# Side-chain swaps in a minibinder against an HTH cro/C1-type domain-containing protein

The target was an HTH cro/C1-type domain-containing protein.

Target sequence: MADDDLDLAIGVRIKELRIARGLTLDELANASAVSRAMISRIERAEASPTASLLSRLCAALGLSLSAFFAEEDEEVSPLARREQQAIWRDPGTGYVRRAVSPPGTESKVDVVEVIFPAGARVIFPPNTASAGMTQHVWLFEGEMEVTHRDLAHRLMPGDCLFMGVGDGHAFHNPGEVSARYSVILDRGRS

Starting binder sequence: MDKYLKKLKEQFKPKEQPFAFMSYYLLLENLGDGEKAYKEVIRFVGQGLSISSVLDAVEDEYLNN

Folding the sequences together gives this model.
């Protein structure tokens, strides 16, 4: 593995979790279908697990990969102040996305604010990883055209479009000013 | 360092980087192409998912049935 700091962090955390759950190396090996020798090497940072192997170890410890990498001392807050909200800029189009909803909660819903430049276009090809996801697109300012299943929907301020995410779609701002809208994503799974 | 890992390191804060890297690695394992894996991480983020939600979504698709 090209990142020795990541391997060390993984090994320390796997060992901590195993010991906290009262498991021997053999018991974890049995529960994860990963050999005892491999678990020992991972705990000592002498082997770099694949992401798939690490996922099996985490599942045996009762964790998703995201829970495994979450910081233990960082508490989840129900409030996300605006200055704390992550901003991401799309390198191709320059559109700006703000993750409005607080991360790490039990909610399967993400609330997003988008500023979408005039004339910009983004295409989201079909993606099986998004197959169960839906979204509401709620326009506040400007205009947007959203194409889904070969149907184009023109949105004016106040309009809200509900759509699935996984079977491909496209966003286009045909106007001359930036559009501002919310995307409310529902991952759909429990 | 893999050039796509360098790009992810530049785009995500240190606290976010393990999620971005693991999402990339899991996609790389299943797609076999670093460019496709990187673009898929960026695509998920562009859809509005937090980077921890991206890792959840990728794990659900490729590891949890």

All structures and binding outcomes described here were predicted by computation, and none was measured experimentally.

## Round 1: E59F

Swapping Glu59 in the binder's fourth helix for phenylalanine lowered predicted affinity. The glutamate had hydrogen-bonded to target Ser55 and to the backbone of target Leu65, while also resting against that leucine. A phenyl ring can make neither bond, which probably contributed to the loss, although the variant could not be placed reliably enough to describe its contacts. The starting design remained the parent sequence.

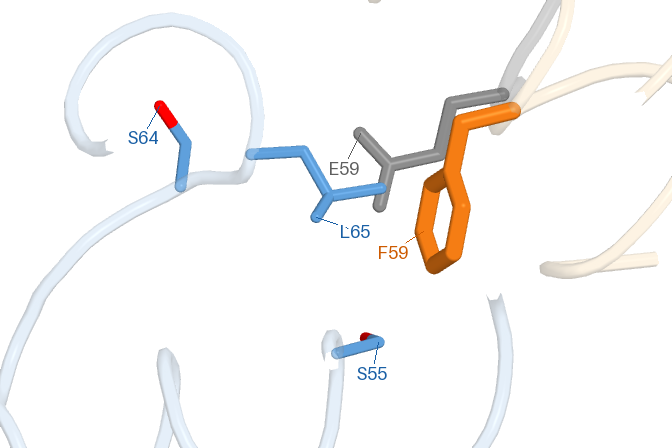
The E59F swap beside target Ser55, Ser64 and Leu65, with the old side chain in gray, the new one in orange and target residues in blue. Here and below, any dashes link polar atoms that lie close in one sampled model; the discussion ignores those that don't recur across predictions.

## Round 2: E61L

Predicted affinity held about level when Glu61, in the same binder helix, became leucine. Glutamate had touched target Thr128 and Ala129 and hydrogen-bonded to the threonine, whereas leucine met only Ala129. The bond may have been worth little, or a more hydrophobic contact may have offset its loss. The swap was not kept.

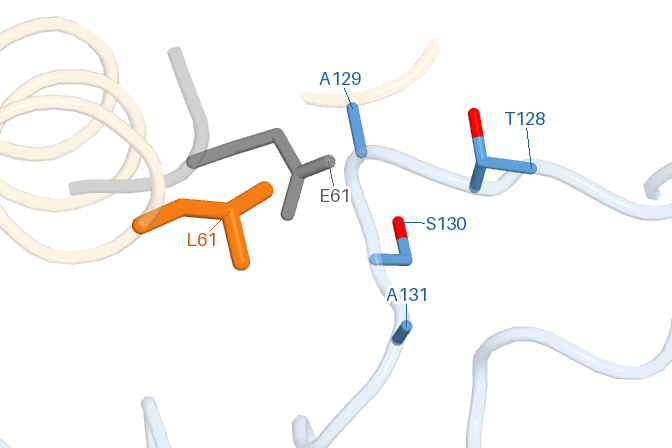
E61L with target Thr128, Ala129, Ser130 and Ala131.

## Round 3: R43Q/S52R

The pair R43Q/S52R, in the binder's third and fourth helices respectively, raised predicted affinity. Arg43 had lain against target Phe124, Pro125 and Asn127. The shorter, neutral glutamine retained only the contact with Pro125, including the hydrogen bond to its backbone. At binder position 52, serine had grazed target Ser66, and arginine extended this faint contact to Ala67, Ala70 and Gly104.

Elsewhere, binder Gln11 gained a hydrogen bond to target Trp88 and a contact with Pro91. The local contacts offered no clear explanation for the rise, and neither swap was tested alone. Both entered the parent sequence.

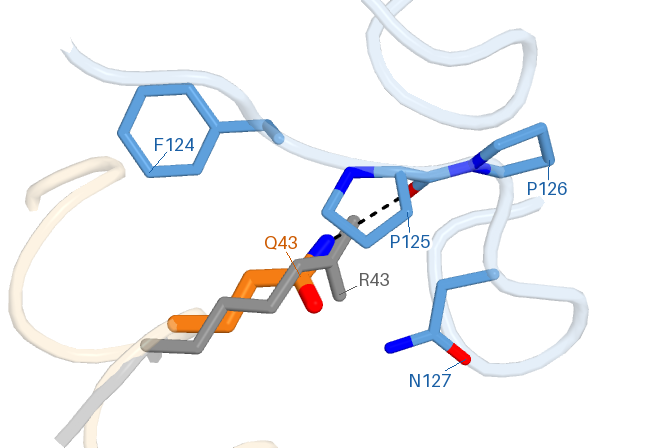
R43Q alongside target Phe124, Pro125, Pro126 and Asn127.

## Round 4: Y25F

Removing the hydroxyl of Tyr25, in the binder's second helix, made little difference to predicted affinity. Phenylalanine preserved the contact with target Met1 but gave up the hydrogen bond to the backbone of Ala2. Chain ends are often mobile, so a bond to the target's N-terminus plausibly contributed little. The parent sequence kept its tyrosine.

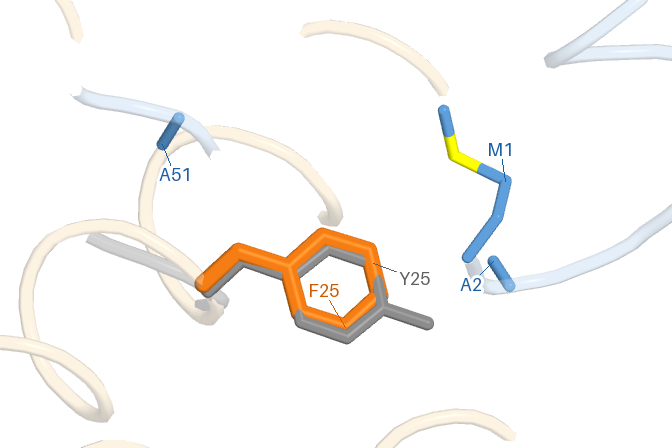
Y25F near target Met1, Ala2 and Ala51.

## Round 5: E61Y

With tyrosine in place of binder Glu61, predicted affinity rose. In this parent, the glutamate had touched target Ala129 and formed a salt bridge with Arg189. Tyrosine lost the charge pair but lay against both Thr128 and Ala129. Since leucine had brought no gain in the earlier background, a broad aromatic ring may suit this helical patch better than an aliphatic chain.

More distant changes may also have mattered. Binder Tyr25 gained a hydrogen bond to target Asp3, and binder Leu49 and Arg52 settled against target Asp110 and Ser66, respectively. Meanwhile, binder Gln11 lost its recent contacts, and binder Gln47 lost a bond to target Ser130. E61Y was carried forward.

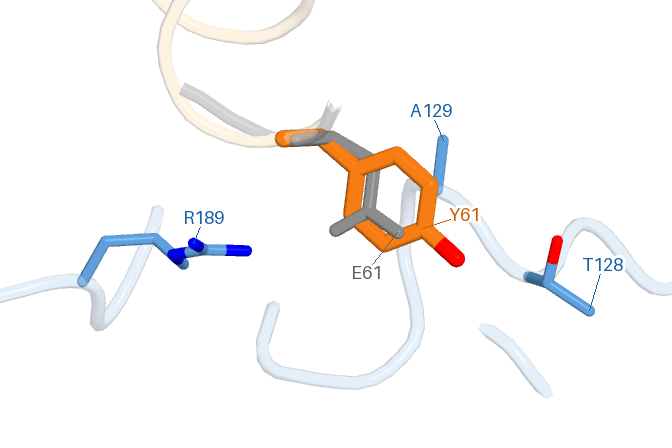
E61Y with target Thr128, Ala129 and Arg189.

## Round 6: F19M

Methionine at binder position 19, in the second helix, left predicted affinity essentially unchanged. Like the phenylalanine it replaced, it contacted target Ser66 and Phe69, and it also reached Ala70. New interactions elsewhere, including a salt bridge from binder Lys15 to target Glu74, brought no net benefit. A flexible hydrophobic chain apparently could stand in for the ring, but Phe19 stayed in the parent sequence.

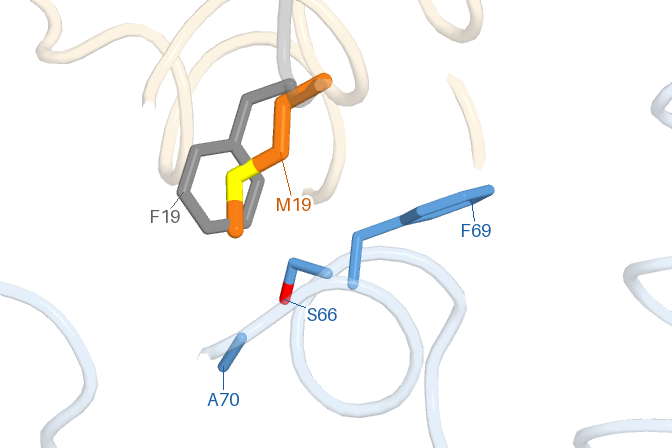
F19M beside target Ser66, Phe69 and Ala70.

## Round 7: G46E/G48D

Predicted affinity fell sharply when binder Gly46, in the third helix, became glutamate and Gly48, in the following loop, became aspartate. The backbone of Gly46 had hydrogen-bonded to the target strand residues Tyr95 and Arg97, while Gly48 had lightly brushed target Arg97, Val112 and Leu185. Neither acidic replacement held a consistent contact, and the binder adopted a different pose.

Glycine lets a backbone approach its partner closely, so added side chains probably obstructed this fit. The effects of the two swaps could not be separated, and both were discarded.

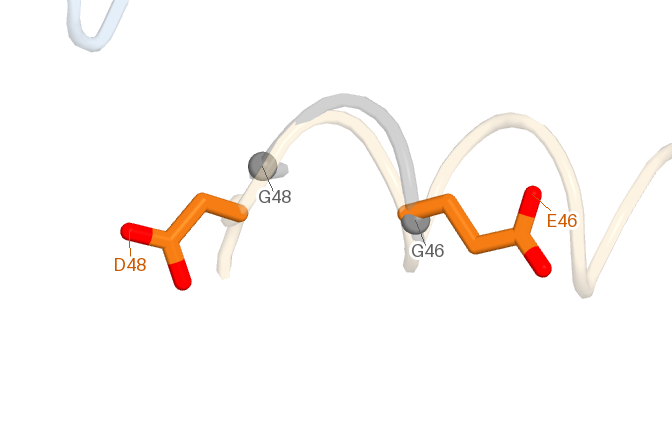
G46E/G48D with the old binder laid onto the new pose, where no target residue is near enough to be drawn.

## Round 8: Y61F

Changing binder Tyr61 to phenylalanine kept predicted affinity about where it was. Both rings rested on target Thr128 and Ala129, and binder Ser53 picked up a contact with target Arg187. The hydroxyl therefore seemed dispensable, supporting the inference that the ring was the useful feature at position 61. The parent sequence retained tyrosine.

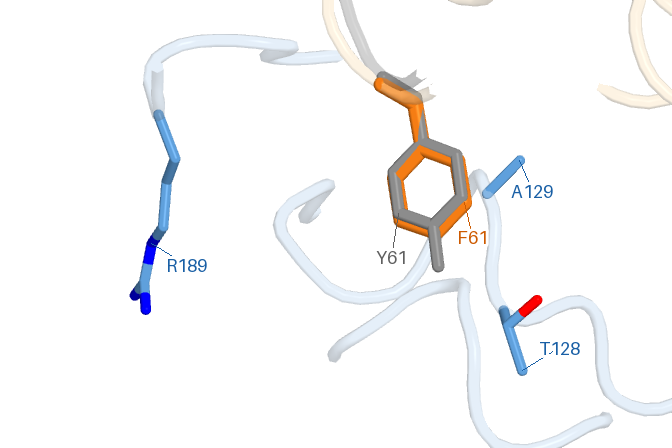
Y61F next to target Thr128, Ala129 and Arg189.

## Round 9: L49E/E59S

Combining L49E, in the loop before the binder's fourth helix, with E59S in that helix caused a large fall in predicted affinity. Leu49 had nestled against target Asp110, Leu185 and Arg187. Glutamate contacted Met133, Leu185 and Arg187 and formed a salt bridge with the arginine, but it also brought a negative charge close to Asp110.

At binder position 59, the short serine lost the hydrogen bonds to target Ser55 and Leu65 and only skimmed the leucine. Links from binder Ser53 to target Asp110 and from binder Asp60 to target Lys108 also disappeared. Charge repulsion and lost bonds could each have contributed, and the pair was dropped.

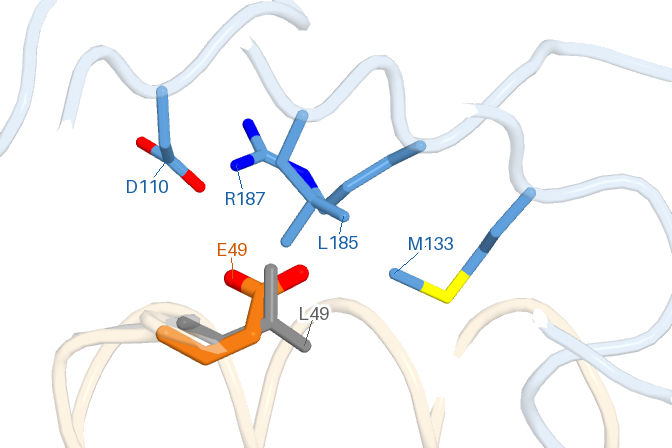
L49E among target Asp110, Met133, Leu185 and Arg187.

## Round 10: F19K/Y61E

Lysine at binder position 19, together with a return to glutamate at position 61, sent predicted affinity far below that of the parent sequence. Lys19 still touched target Phe69 and formed a salt bridge with Glu74, but lacked phenylalanine's contact with Ser66. Binder Glu61 made no lasting contact where tyrosine had covered target Thr128 and Ala129.

Reversing the favorable E61Y swap probably accounted for part of the fall. A charge beside the target's nonpolar Phe69 may have added to it, though F19K was never examined alone. Neither swap was retained.

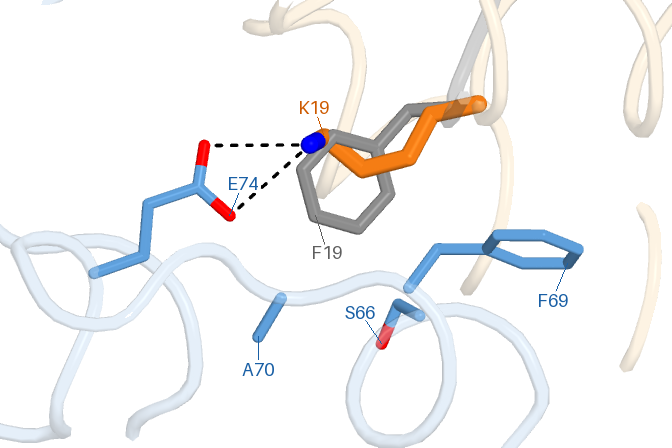
F19K with target Ser66, Phe69, Ala70 and Glu74.

## Round 11: E29Q

Predicted affinity fell when Glu29, in the binder's second helix, was swapped for glutamine. The glutamate had sat against target Thr50 and Ala51, hydrogen-bonding to the backbones of Ala51 and Ser52 and to the Ser52 side chain. Glutamine made only glancing contact with the latter two residues.

These residues begin a target helix, where exposed backbone NH groups typically favor a negatively charged acceptor. That could explain why a neutral amide of similar size was a poor substitute. Glu29 was kept.

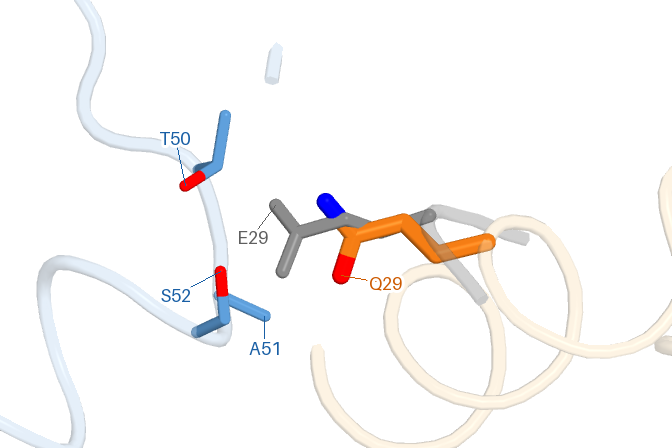
E29Q beside target Thr50, Ala51 and Ser52.

## Round 12: L26V

Shortening Leu26 to valine, also in the binder's second helix, produced a rise in predicted affinity. Both side chains contacted target Ala51. Binder Met22 lost its own contact with that alanine, while binder Tyr62 gained one with target Ala129. The smaller residue may have let the binder settle differently, but the contacts alone did not explain the gain. Val26 joined the parent sequence.

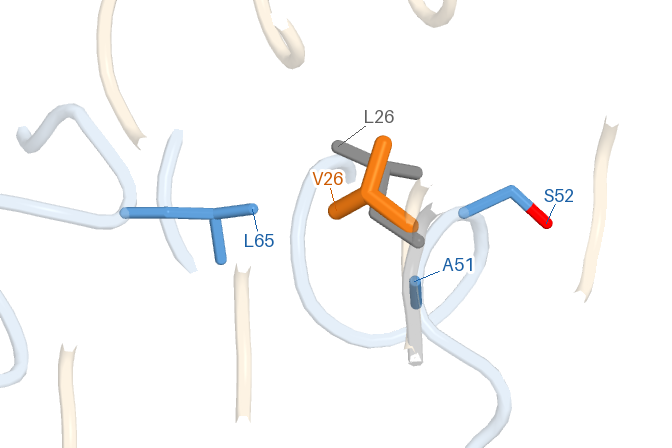
L26V near target Ala51, Ser52 and Leu65.

## Round 13: F44T/Q47L

A steep fall in predicted affinity followed F44T/Q47L in the binder's third helix. Phe44 had pressed against target Ala129 and Met133, whereas the smaller threonine scarcely reached Asn127 and Ala129. Binder Leu47 preserved glutamine's contacts with target Phe124 and Val165, but its backbone no longer bonded to Arg97.

Binder Gln43 also lost its bond to target Pro125, and new hydrogen bonds around target Thr128 and Ala129 did not compensate. Lost aromatic packing and a disturbed backbone fit were both plausible causes, with neither swap isolated. The parent sequence was left as it was.

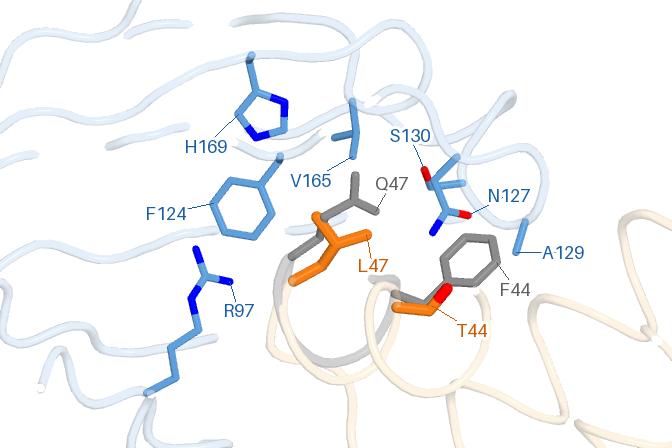
F44T/Q47L amid target residues including Arg97, Phe124, Asn127, Ala129 and Val165.

## Round 14: N65Q

Replacing the binder's C-terminal Asn65 with glutamine had no appreciable effect on predicted affinity. Asparagine had made no stable contact, and the longer glutamine reached target Ser55 with a hydrogen bond. The cost of ordering a flexible terminus may have cancelled the benefit of that bond. The swap was not adopted.

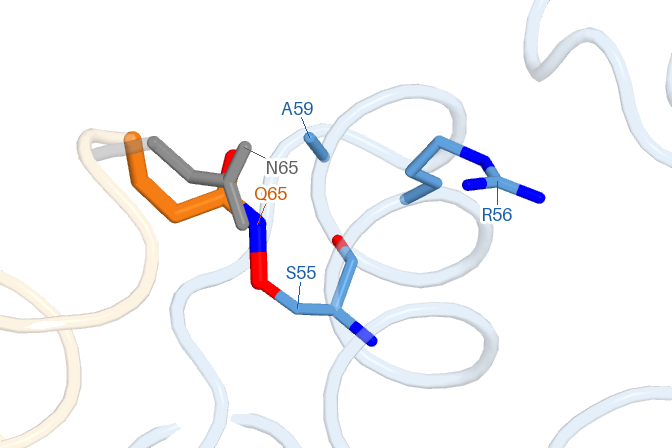
N65Q with target Ser55, Arg56 and Ala59.

## Round 15: E29S

Serine in place of binder Glu29 lowered predicted affinity greatly. The glutamate's hydrogen bonds and packing with target Ala51 and Ser52 vanished, and serine found no persistent partner. Taken with E29Q, this suggested that both charge and reach mattered: glutamine had lacked the charge, while serine lacked both. Glu29 again stayed.

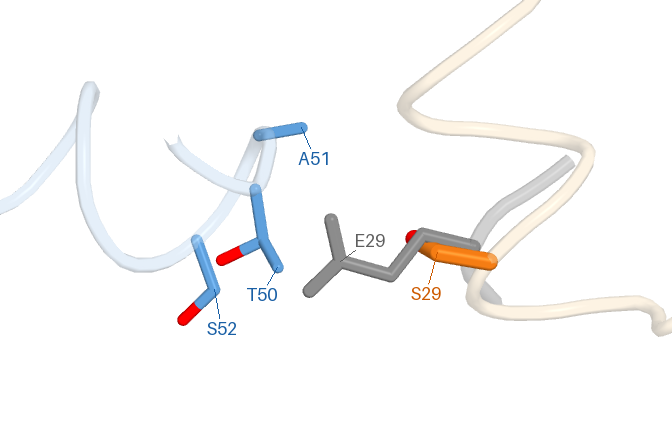
E29S alongside target Thr50, Ala51 and Ser52.

## Round 16: D60E

Predicted affinity remained much the same after Asp60, in the binder's fourth helix, was lengthened to glutamate. Either acid formed a salt bridge with target Lys108. Glutamate additionally touched and hydrogen-bonded to target Ser190, and binder Gln11 regained its bond to target Trp88. With the charge pair preserved, these additions apparently mattered little, and Asp60 was retained.

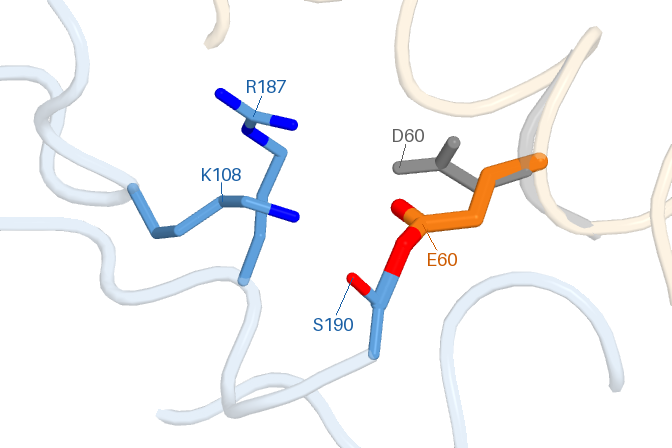
D60E near target Lys108, Arg187 and Ser190.

## The L26V/R43Q/S52R/E61Y design

The best-ranked design was the parent sequence established in round 12. It carried L26V/R43Q/S52R/E61Y, had a confidently modelled interface, and stood far above the starting design in predicted affinity.

Final binder sequence: MDKYLKKLKEQFKPKEQPFAFMSYYVLLENLGDGEKAYKEVIQFVGQGLSIRSVLDAVEDYYLNN

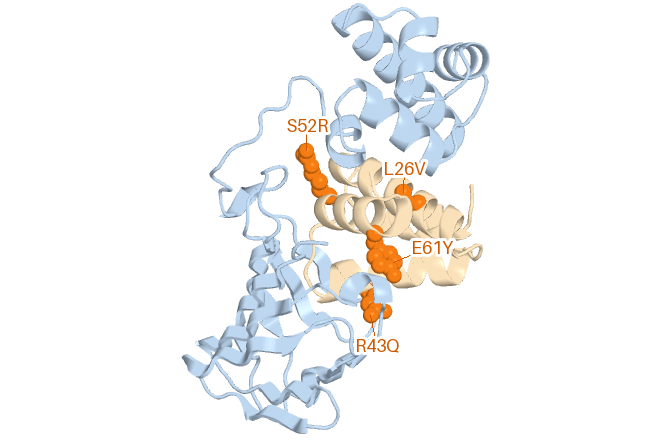
The whole final complex, with the target in pale blue, the binder in pale orange and the L26V/R43Q/S52R/E61Y side chains as orange spheres.

## What the target wants from a binder

The predictions favored glutamate at binder positions 29 and 59, the first bonding to the start of the target helix at Ala51 and Ser52, and the second linking target Ser55 with the Leu65 backbone. They also favored an aromatic ring at binder position 61, either tyrosine or phenylalanine, over target Thr128 and Ala129. Valine was preferred to leucine at binder position 26, and Gln43 and Arg52 were favored as a pair.

Paired swaps gave less direct support for other binder positions: glycines at 46 and 48 beside the target strand bearing Tyr95 and Arg97, Phe44 together with Gln47, and a nonpolar residue at 49 against target Met133 and Leu185. Binder position 19 accepted phenylalanine or methionine against target Phe69, and positions 25, 60 and 65 tolerated conservative swaps.

The models argued against neutralizing or shortening binder Glu29 and against a phenyl ring at position 59. With less certainty about the individual swaps, they disfavored acids in place of the two glycines, a negative charge beside target Asp110, and small or charged replacements for the binder's interface aromatics. An extra hydrogen bond or salt bridge was not, in itself, a dependable sign of higher predicted affinity.